# Side-chain substitutions in a minibinder against a PemK/MazF family toxin

The starting design is a 94-residue minibinder that lays a strand and a helix against a bacterial type II toxin-antitoxin system toxin of the PemK/MazF family.

Target: MKYKIVIVPFPFDDLSGQKARPAVCLTDEILPYGHLVLAFITSKLSANPSATDFVISSQDADFALTGLKVSSTVRLHRLMTVSSKIITRELGELSKNQWTEMKTACENYLEFEML

Starting design: DLRRLYERARERLESGEATEFTSRRGRRFRAFVAPVRSPDGYLLVNLTAYLRGNAEFEISLLVPVSSPEELREVLADAPERIVRAIDELEAVLR

Here is the predicted structure of the unmutated complex.
Amino acid sequence: MKYKIVIVPFPFDDLSGQKARPAVCLTDEILPYGHLVLAFITSKLSANPSATDFVISSQDADFALTGLKVSSTVRLHRLMTVSSKIITRELGELSKNQWTEMKTACENYLEFEML
Amino acid sequence: DLRRLYERARERLESGEATEFTSRRGRRFRAFVAPVRSPDGYLLVNLTAYLRGNAEFEISLLVPVSSPEELREVLADAPERIVRAIDELEAVLR
């Protein structure tokens, strides 16, 4: 599952329902509960992007591998751990280069906040 | 209803039963529970943990439950589930 871009349900802020959202899998399945760690993907551009906003550009050579339709942002400061049962489909995956860049961004953020 | 379940879950975590977690690398998180309704007639349990001292970071546990018994089990296991998720994330990032 690691590297995969998937569709998962996410509850709305007001608890009125849920919306299917793309996410990137950061881990394989975690036993014994069968959970994955995901990071949200949004097509909205932030006016004030944080250090944990990792952009997947539609101009990247590897963009088609992701299954995304437009340039998108991975929100590395908004993670989910979910049962694999709620994944509704796979869209695609990150390339090795995209994964390595995103992993470094996530690691730097976590180390900075702990120091 | 859903809002009452949410408020009970939040009170439980804020009372100190499962409010702070420490990862293997020593990162400390604080958690609360936000159960939410699924259109399919079951609840998704949304547990959110914050890195202590950093409100900008959160990790949510999202688990489908279809009975009050399952909800109680997820709430009881939630601290361990979040700690394992953070530990695995940290292992992958090395």

Binder residues E58, S60 and L62 pair through the backbone with the target strand around L79 and T81. Just before them, F57 sits among target H77, L79, Y109 and L110. The binder's second helix runs from the target's Y33 loop to its helix at K103.

All structures and binding outcomes are computed, and none is measured. Each variant is compared with the parent sequence, the best design up to that point.

## L62I + L89K

With L62I + L89K, predicted affinity falls sharply. In the parent, L62 contacts target M80 and V82, and L89 contacts target L26. The variant has no reliable pose, so its contacts are unknown. A charge beside the nonpolar L26 is a plausible cost.

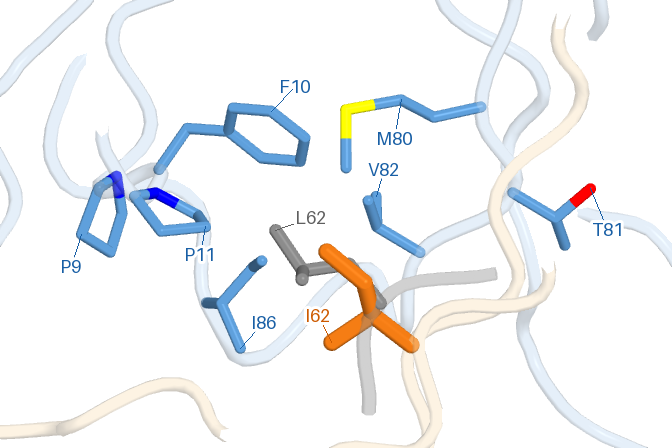
L62I beside target M80, T81 and V82, with the old side chain gray, the new one orange and target residues blue. In every panel, a dashed line is a polar contact in that particular model; some don't hold up in repeat predictions, and the text doesn't count them.

## L51F + F57Y

L51F + F57Y is predicted to be damaging. Strand residue 51 loses a marginal contact with target M114. Y57 keeps target H77, L79 and L110 but loses Y109, so the added hydroxyl may suit this largely nonpolar site poorly.

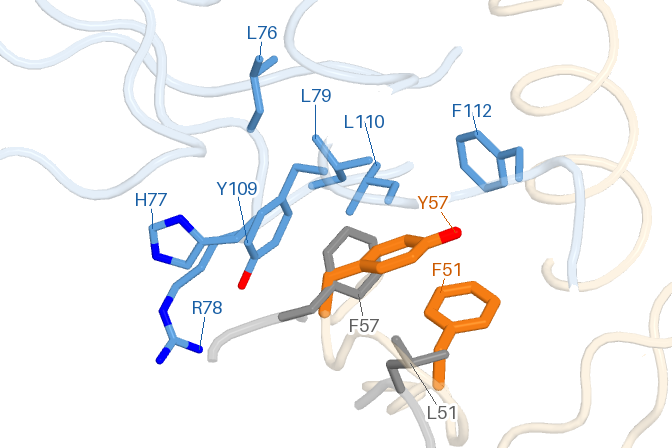
F57Y and L51F with target H77, L79, Y109 and L110.

## R27L + L62V

Computed binding is essentially unchanged by R27L + L62V. Strand residue 27 trades target L110 for L115. The shorter V62 keeps target M80 and its backbone bond to T81, but loses V82 and S83. The parent sequence is retained.

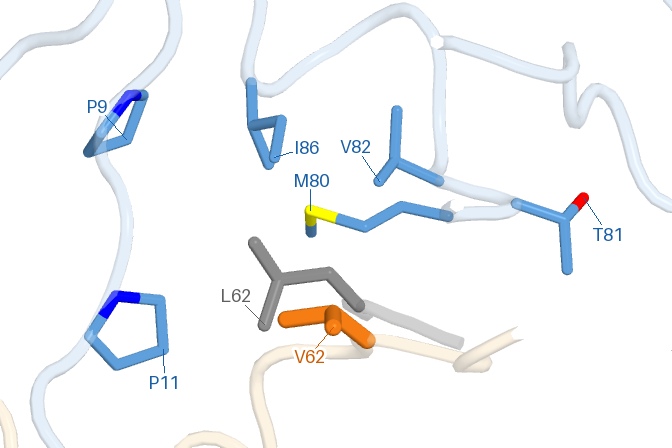
L62V near target M80, T81 and V82.

## Y6E + S60I + V92A

The modelled interface deteriorates with Y6E + S60I + V92A, and no dependable pose emerges. In the parent, Y6 lies in the first helix without a stable target contact, S60 belongs to the paired strand, and V92 meets target K2, T27 and W99. The cost cannot be assigned among them.

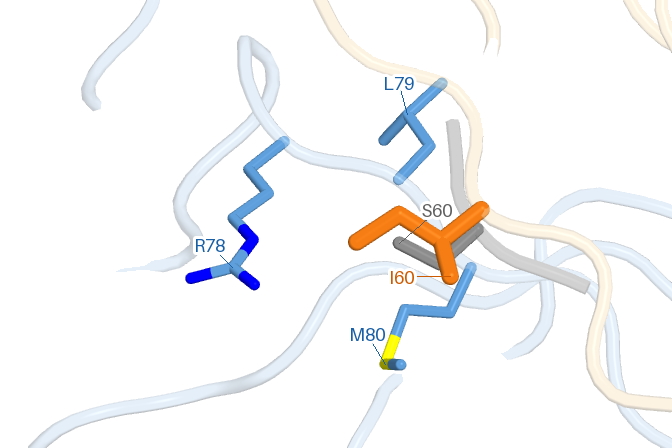
S60I next to target R78, L79 and M80.

## R25N + R27F + L61N

R25N + R27F + L61N lowers predicted affinity. Loop residue 25 stays clear of the target, while residue 27 shifts from target L110 to M114. N61 replaces packing against target H35 and T81 with a hydrogen bond to T81. Binder S60 gains a bond to T81, but E58 loses its pairing with target H77. The new polar contacts seem not to repay these losses.

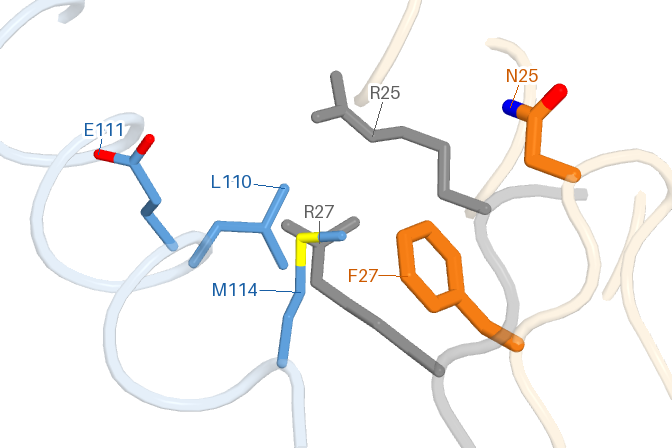
R27F and R25N with target L110, E111 and M114.

## S60I + V92A

Computed binding also goes down with S60I + V92A, without Y6E. I60 preserves the strand pairing and the contact with target M80. A92 only grazes target K2, L26, T27 and W99, suggesting that alanine underfills this site. Binder R94 gains a backbone bond to target K103, while I59 and E88 lose target L79 and T27, respectively.

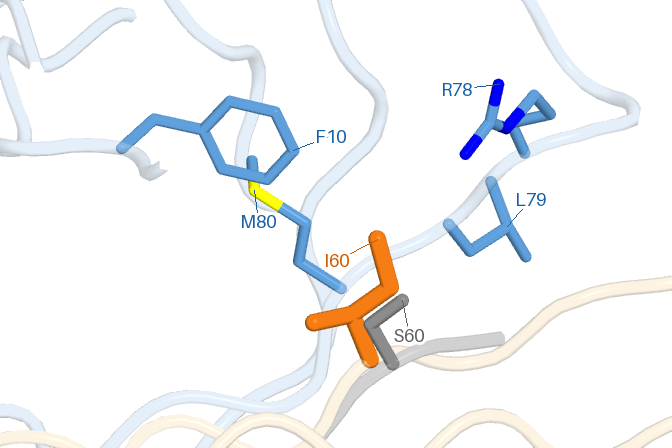
S60I among target F10, R78, L79 and M80.

## R27F + R84V + A85M

R27F + R84V + A85M is inferior by the score. F27 leaves target L110 for F112 and M114. On the second helix, V84 keeps target Y33 but loses P32, and M85 extends beyond T81 to I30, Y33 and H35. Binder L61, E80 and R81 lose packing nearby, so the larger methionine may crowd its neighbours.

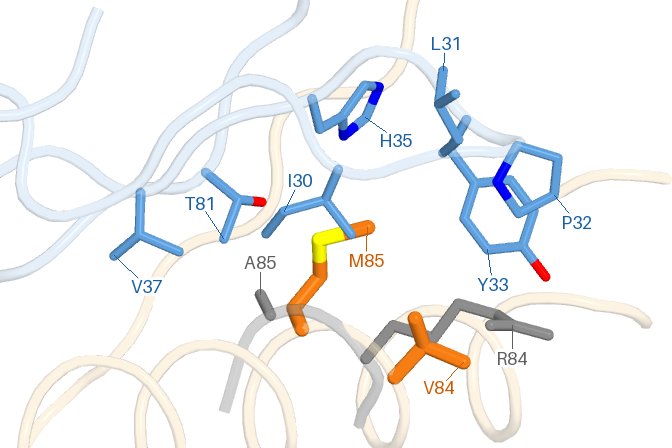
A85M and R84V with target I30, P32, Y33, H35 and T81.

## R8H + S38D

Predicted affinity rises with R8H + S38D, which becomes the parent sequence. Neither residue 8 in the first helix nor residue 38 in the second strand holds a stable target contact before or after. The contacts do not explain the gain.

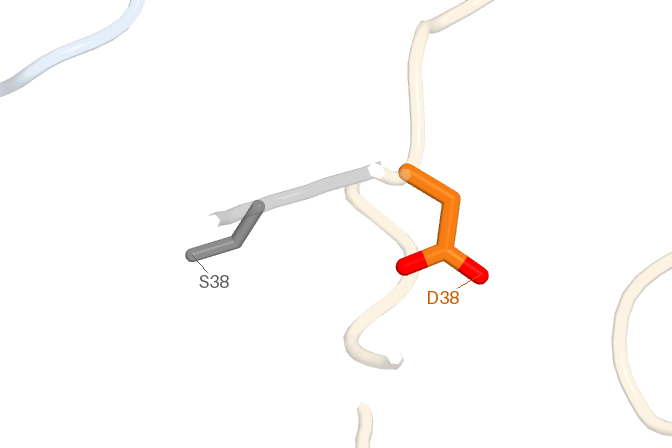
S38D, with the old binder laid onto the new pose and no target residue close enough to draw.

## L44I + L61F + R84M

L44I + L61F + R84M makes computed binding drop steeply. Strand residue 44 newly reaches target P11, F61 adds target H35 to T81, and binder S60 picks up target M80. M84 keeps the packing against target I30, P32 and Y33 but cannot make arginine's hydrogen bond to the L31 backbone. That bond may matter, although the added bulk at 61 could also be responsible.

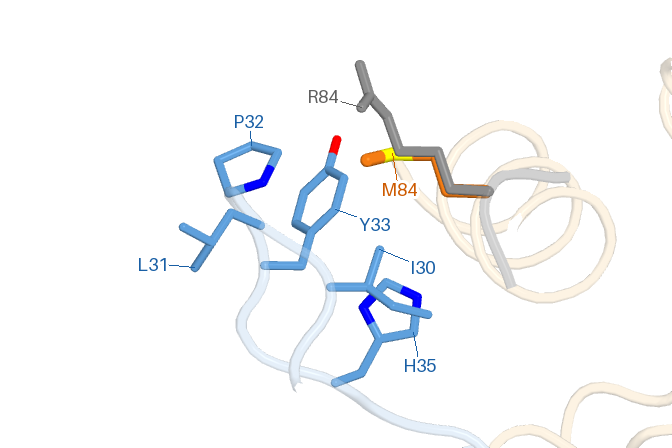
R84M against target I30, L31, P32 and Y33.

## D1S + S60I

D1S + S60I is predicted to be severely damaging, and the binder cannot be placed reliably. The terminal D1 has no stable target contact in the parent, whereas S60 pairs with target L79 and T81. Its location and the earlier S60I results make the bulkier isoleucine the likelier cause.

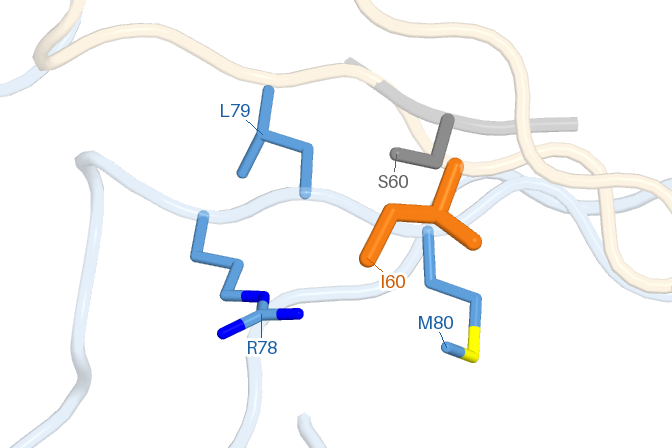
S60I alongside target R78, L79 and M80.

## G53W + F57W

With G53W + F57W, the modelled interface deteriorates greatly and the pose is uncertain. In the parent, G53 just brushes target M114, and F57 is surrounded by target H77, L79, Y109 and L110. Tryptophan may be too large there, or replacing glycine may strain the loop.

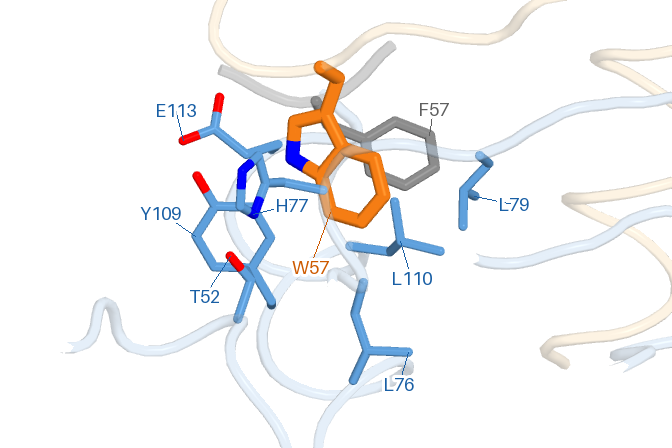
F57W among target H77, L79, Y109 and L110.

## Y42R + L44Y + R81M

Y42R + L44Y + R81M is predicted to be advantageous and is carried forward. Strand residue 42 remains off the interface, but Y44 reaches target F12, which leucine did not. M81 keeps the packing against target Y33 and H35, without the hydrogen bond to H35. Binder D38, N54 and S60 gain contacts with target P11, Y109 and M80, respectively, while R37 loses L15. Aromatic packing on F12 plausibly contributes.

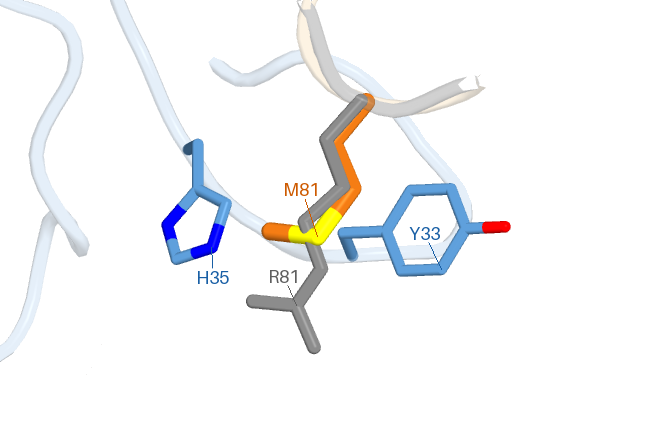
R81M beside target Y33 and H35.

## Y44L + E56P

Predicted affinity falls far with Y44L + E56P. L44 gives up target F12. P56, like the glutamate, only skims target H77 and Y109, but its rigid backbone may distort the approach to the paired strand. Binder R25 loses a salt bridge to target E107, D38 loses P11, and R27 moves from L110 to M114. New packing by binder A55 and L93 does not appear to compensate.

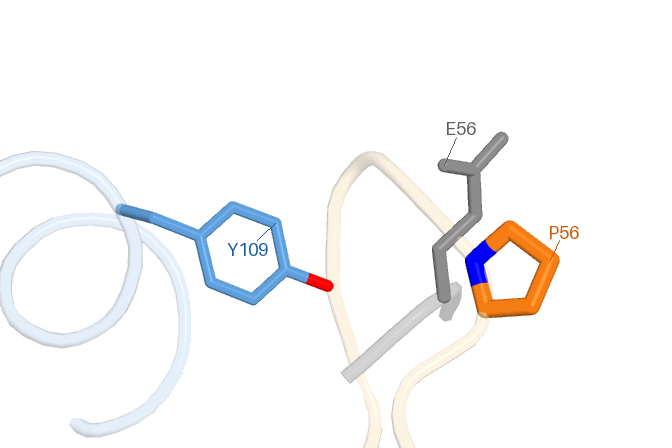
E56P near target Y109.

## D1S + F29Y

The modelled interface improves with D1S + F29Y, the new parent sequence. Neither the terminus nor strand residue 29 has a stable target contact in either design. Binder L89 gains target L79, so the effect may be indirect. The presence of D1S here strengthens the earlier case against S60I.

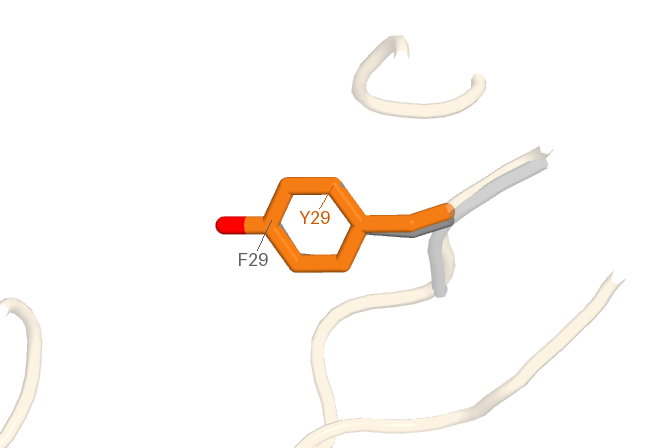
F29Y, with no target residue close enough to draw.

## Y44L + M81E

Computed binding goes down with Y44L + M81E. Target F12 again loses its partner at 44. E81 still lies against target Y33 and H35, although a carboxylate may suit those rings less well than methionine. Contact with target M80 passes from binder S60 to L62. Both Y44L variants lose F12 and fare worse, which supports a role for tyrosine without isolating it.

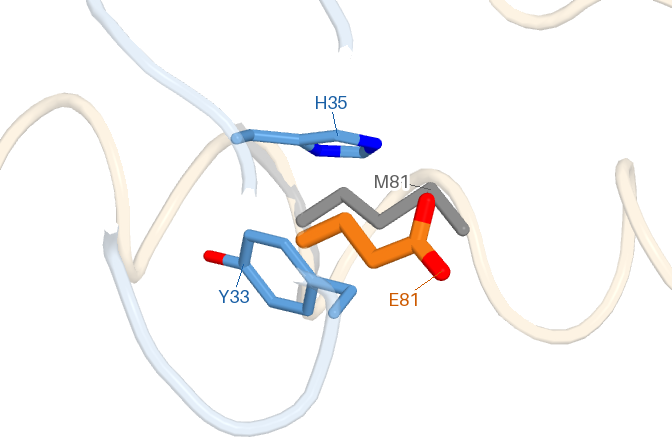
M81E against target Y33 and H35.

## D38N + L62I

D38N + L62I reduces predicted affinity. D38 rests against target P11 and F12, whereas the neutral N38 only grazes F12. I62 keeps target F12 and the backbone bond to T81, and takes over M80 from binder S60. The weaker hold on the F12 loop may explain the decline. Since I62 permits a pose here, L89K is the likelier reason that L62I + L89K lacks one.

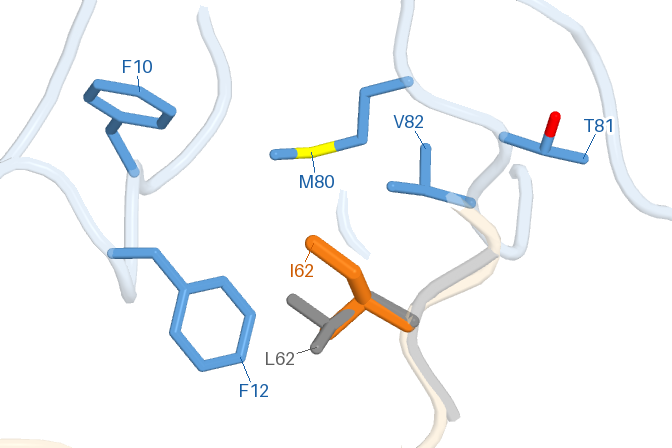
L62I with target F12, M80, T81 and V82.

## Final design and target preferences

The best design is the D1S + F29Y variant, which carries D1S + R8H + F29Y + S38D + Y42R + L44Y + R81M relative to the start. Its predicted binding is far better than that of the starting design, and its interface is modelled with confidence.

Final design: SLRRLYEHARERLESGEATEFTSRRGRRYRAFVAPVRDPDGRLYVNLTAYLRGNAEFEISLLVPVSSPEELREVLADAPEMIVRAIDELEAVLR

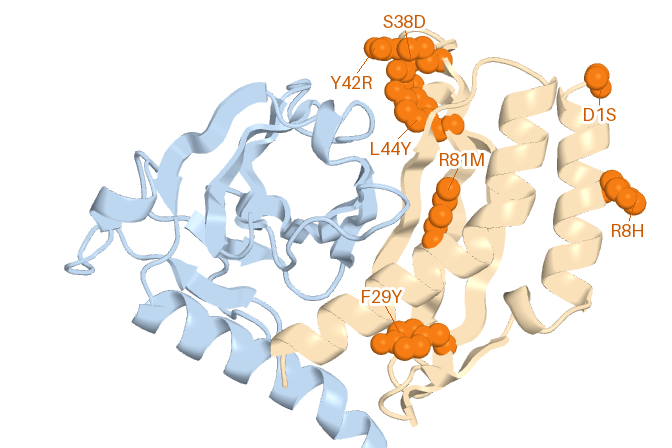
The final complex, with the target pale blue, the binder pale orange and side chains that differ from the start as orange spheres.

Because every variant combines substitutions, preferences at single positions are inferences. The predictions favor a binder strand paired with target H77, L79 and T81, with E58 forming a salt bridge to target R78. Along it, they favor a small serine at 60 and leucine at 61, while 62 appears to tolerate valine. The site between target L79, Y109 and L110 seems best filled by phenylalanine at 57.

At the target's P11–F12 loop, the predictions favor binder D38 and the aromatic Y44. Around target Y33, they favor methionine at 81, a long arginine at 84 and a small alanine at 85. Nonpolar L89, V92 and L93 hold the end of the binder helix against target L26, W99 and C106.

Changes to avoid, on these predictions, are extra bulk at 57, 60 or 85, charge at 89, a smaller side chain at 92, and tryptophan or proline in the 53–56 loop. Added contacts alone do not ensure better computed binding.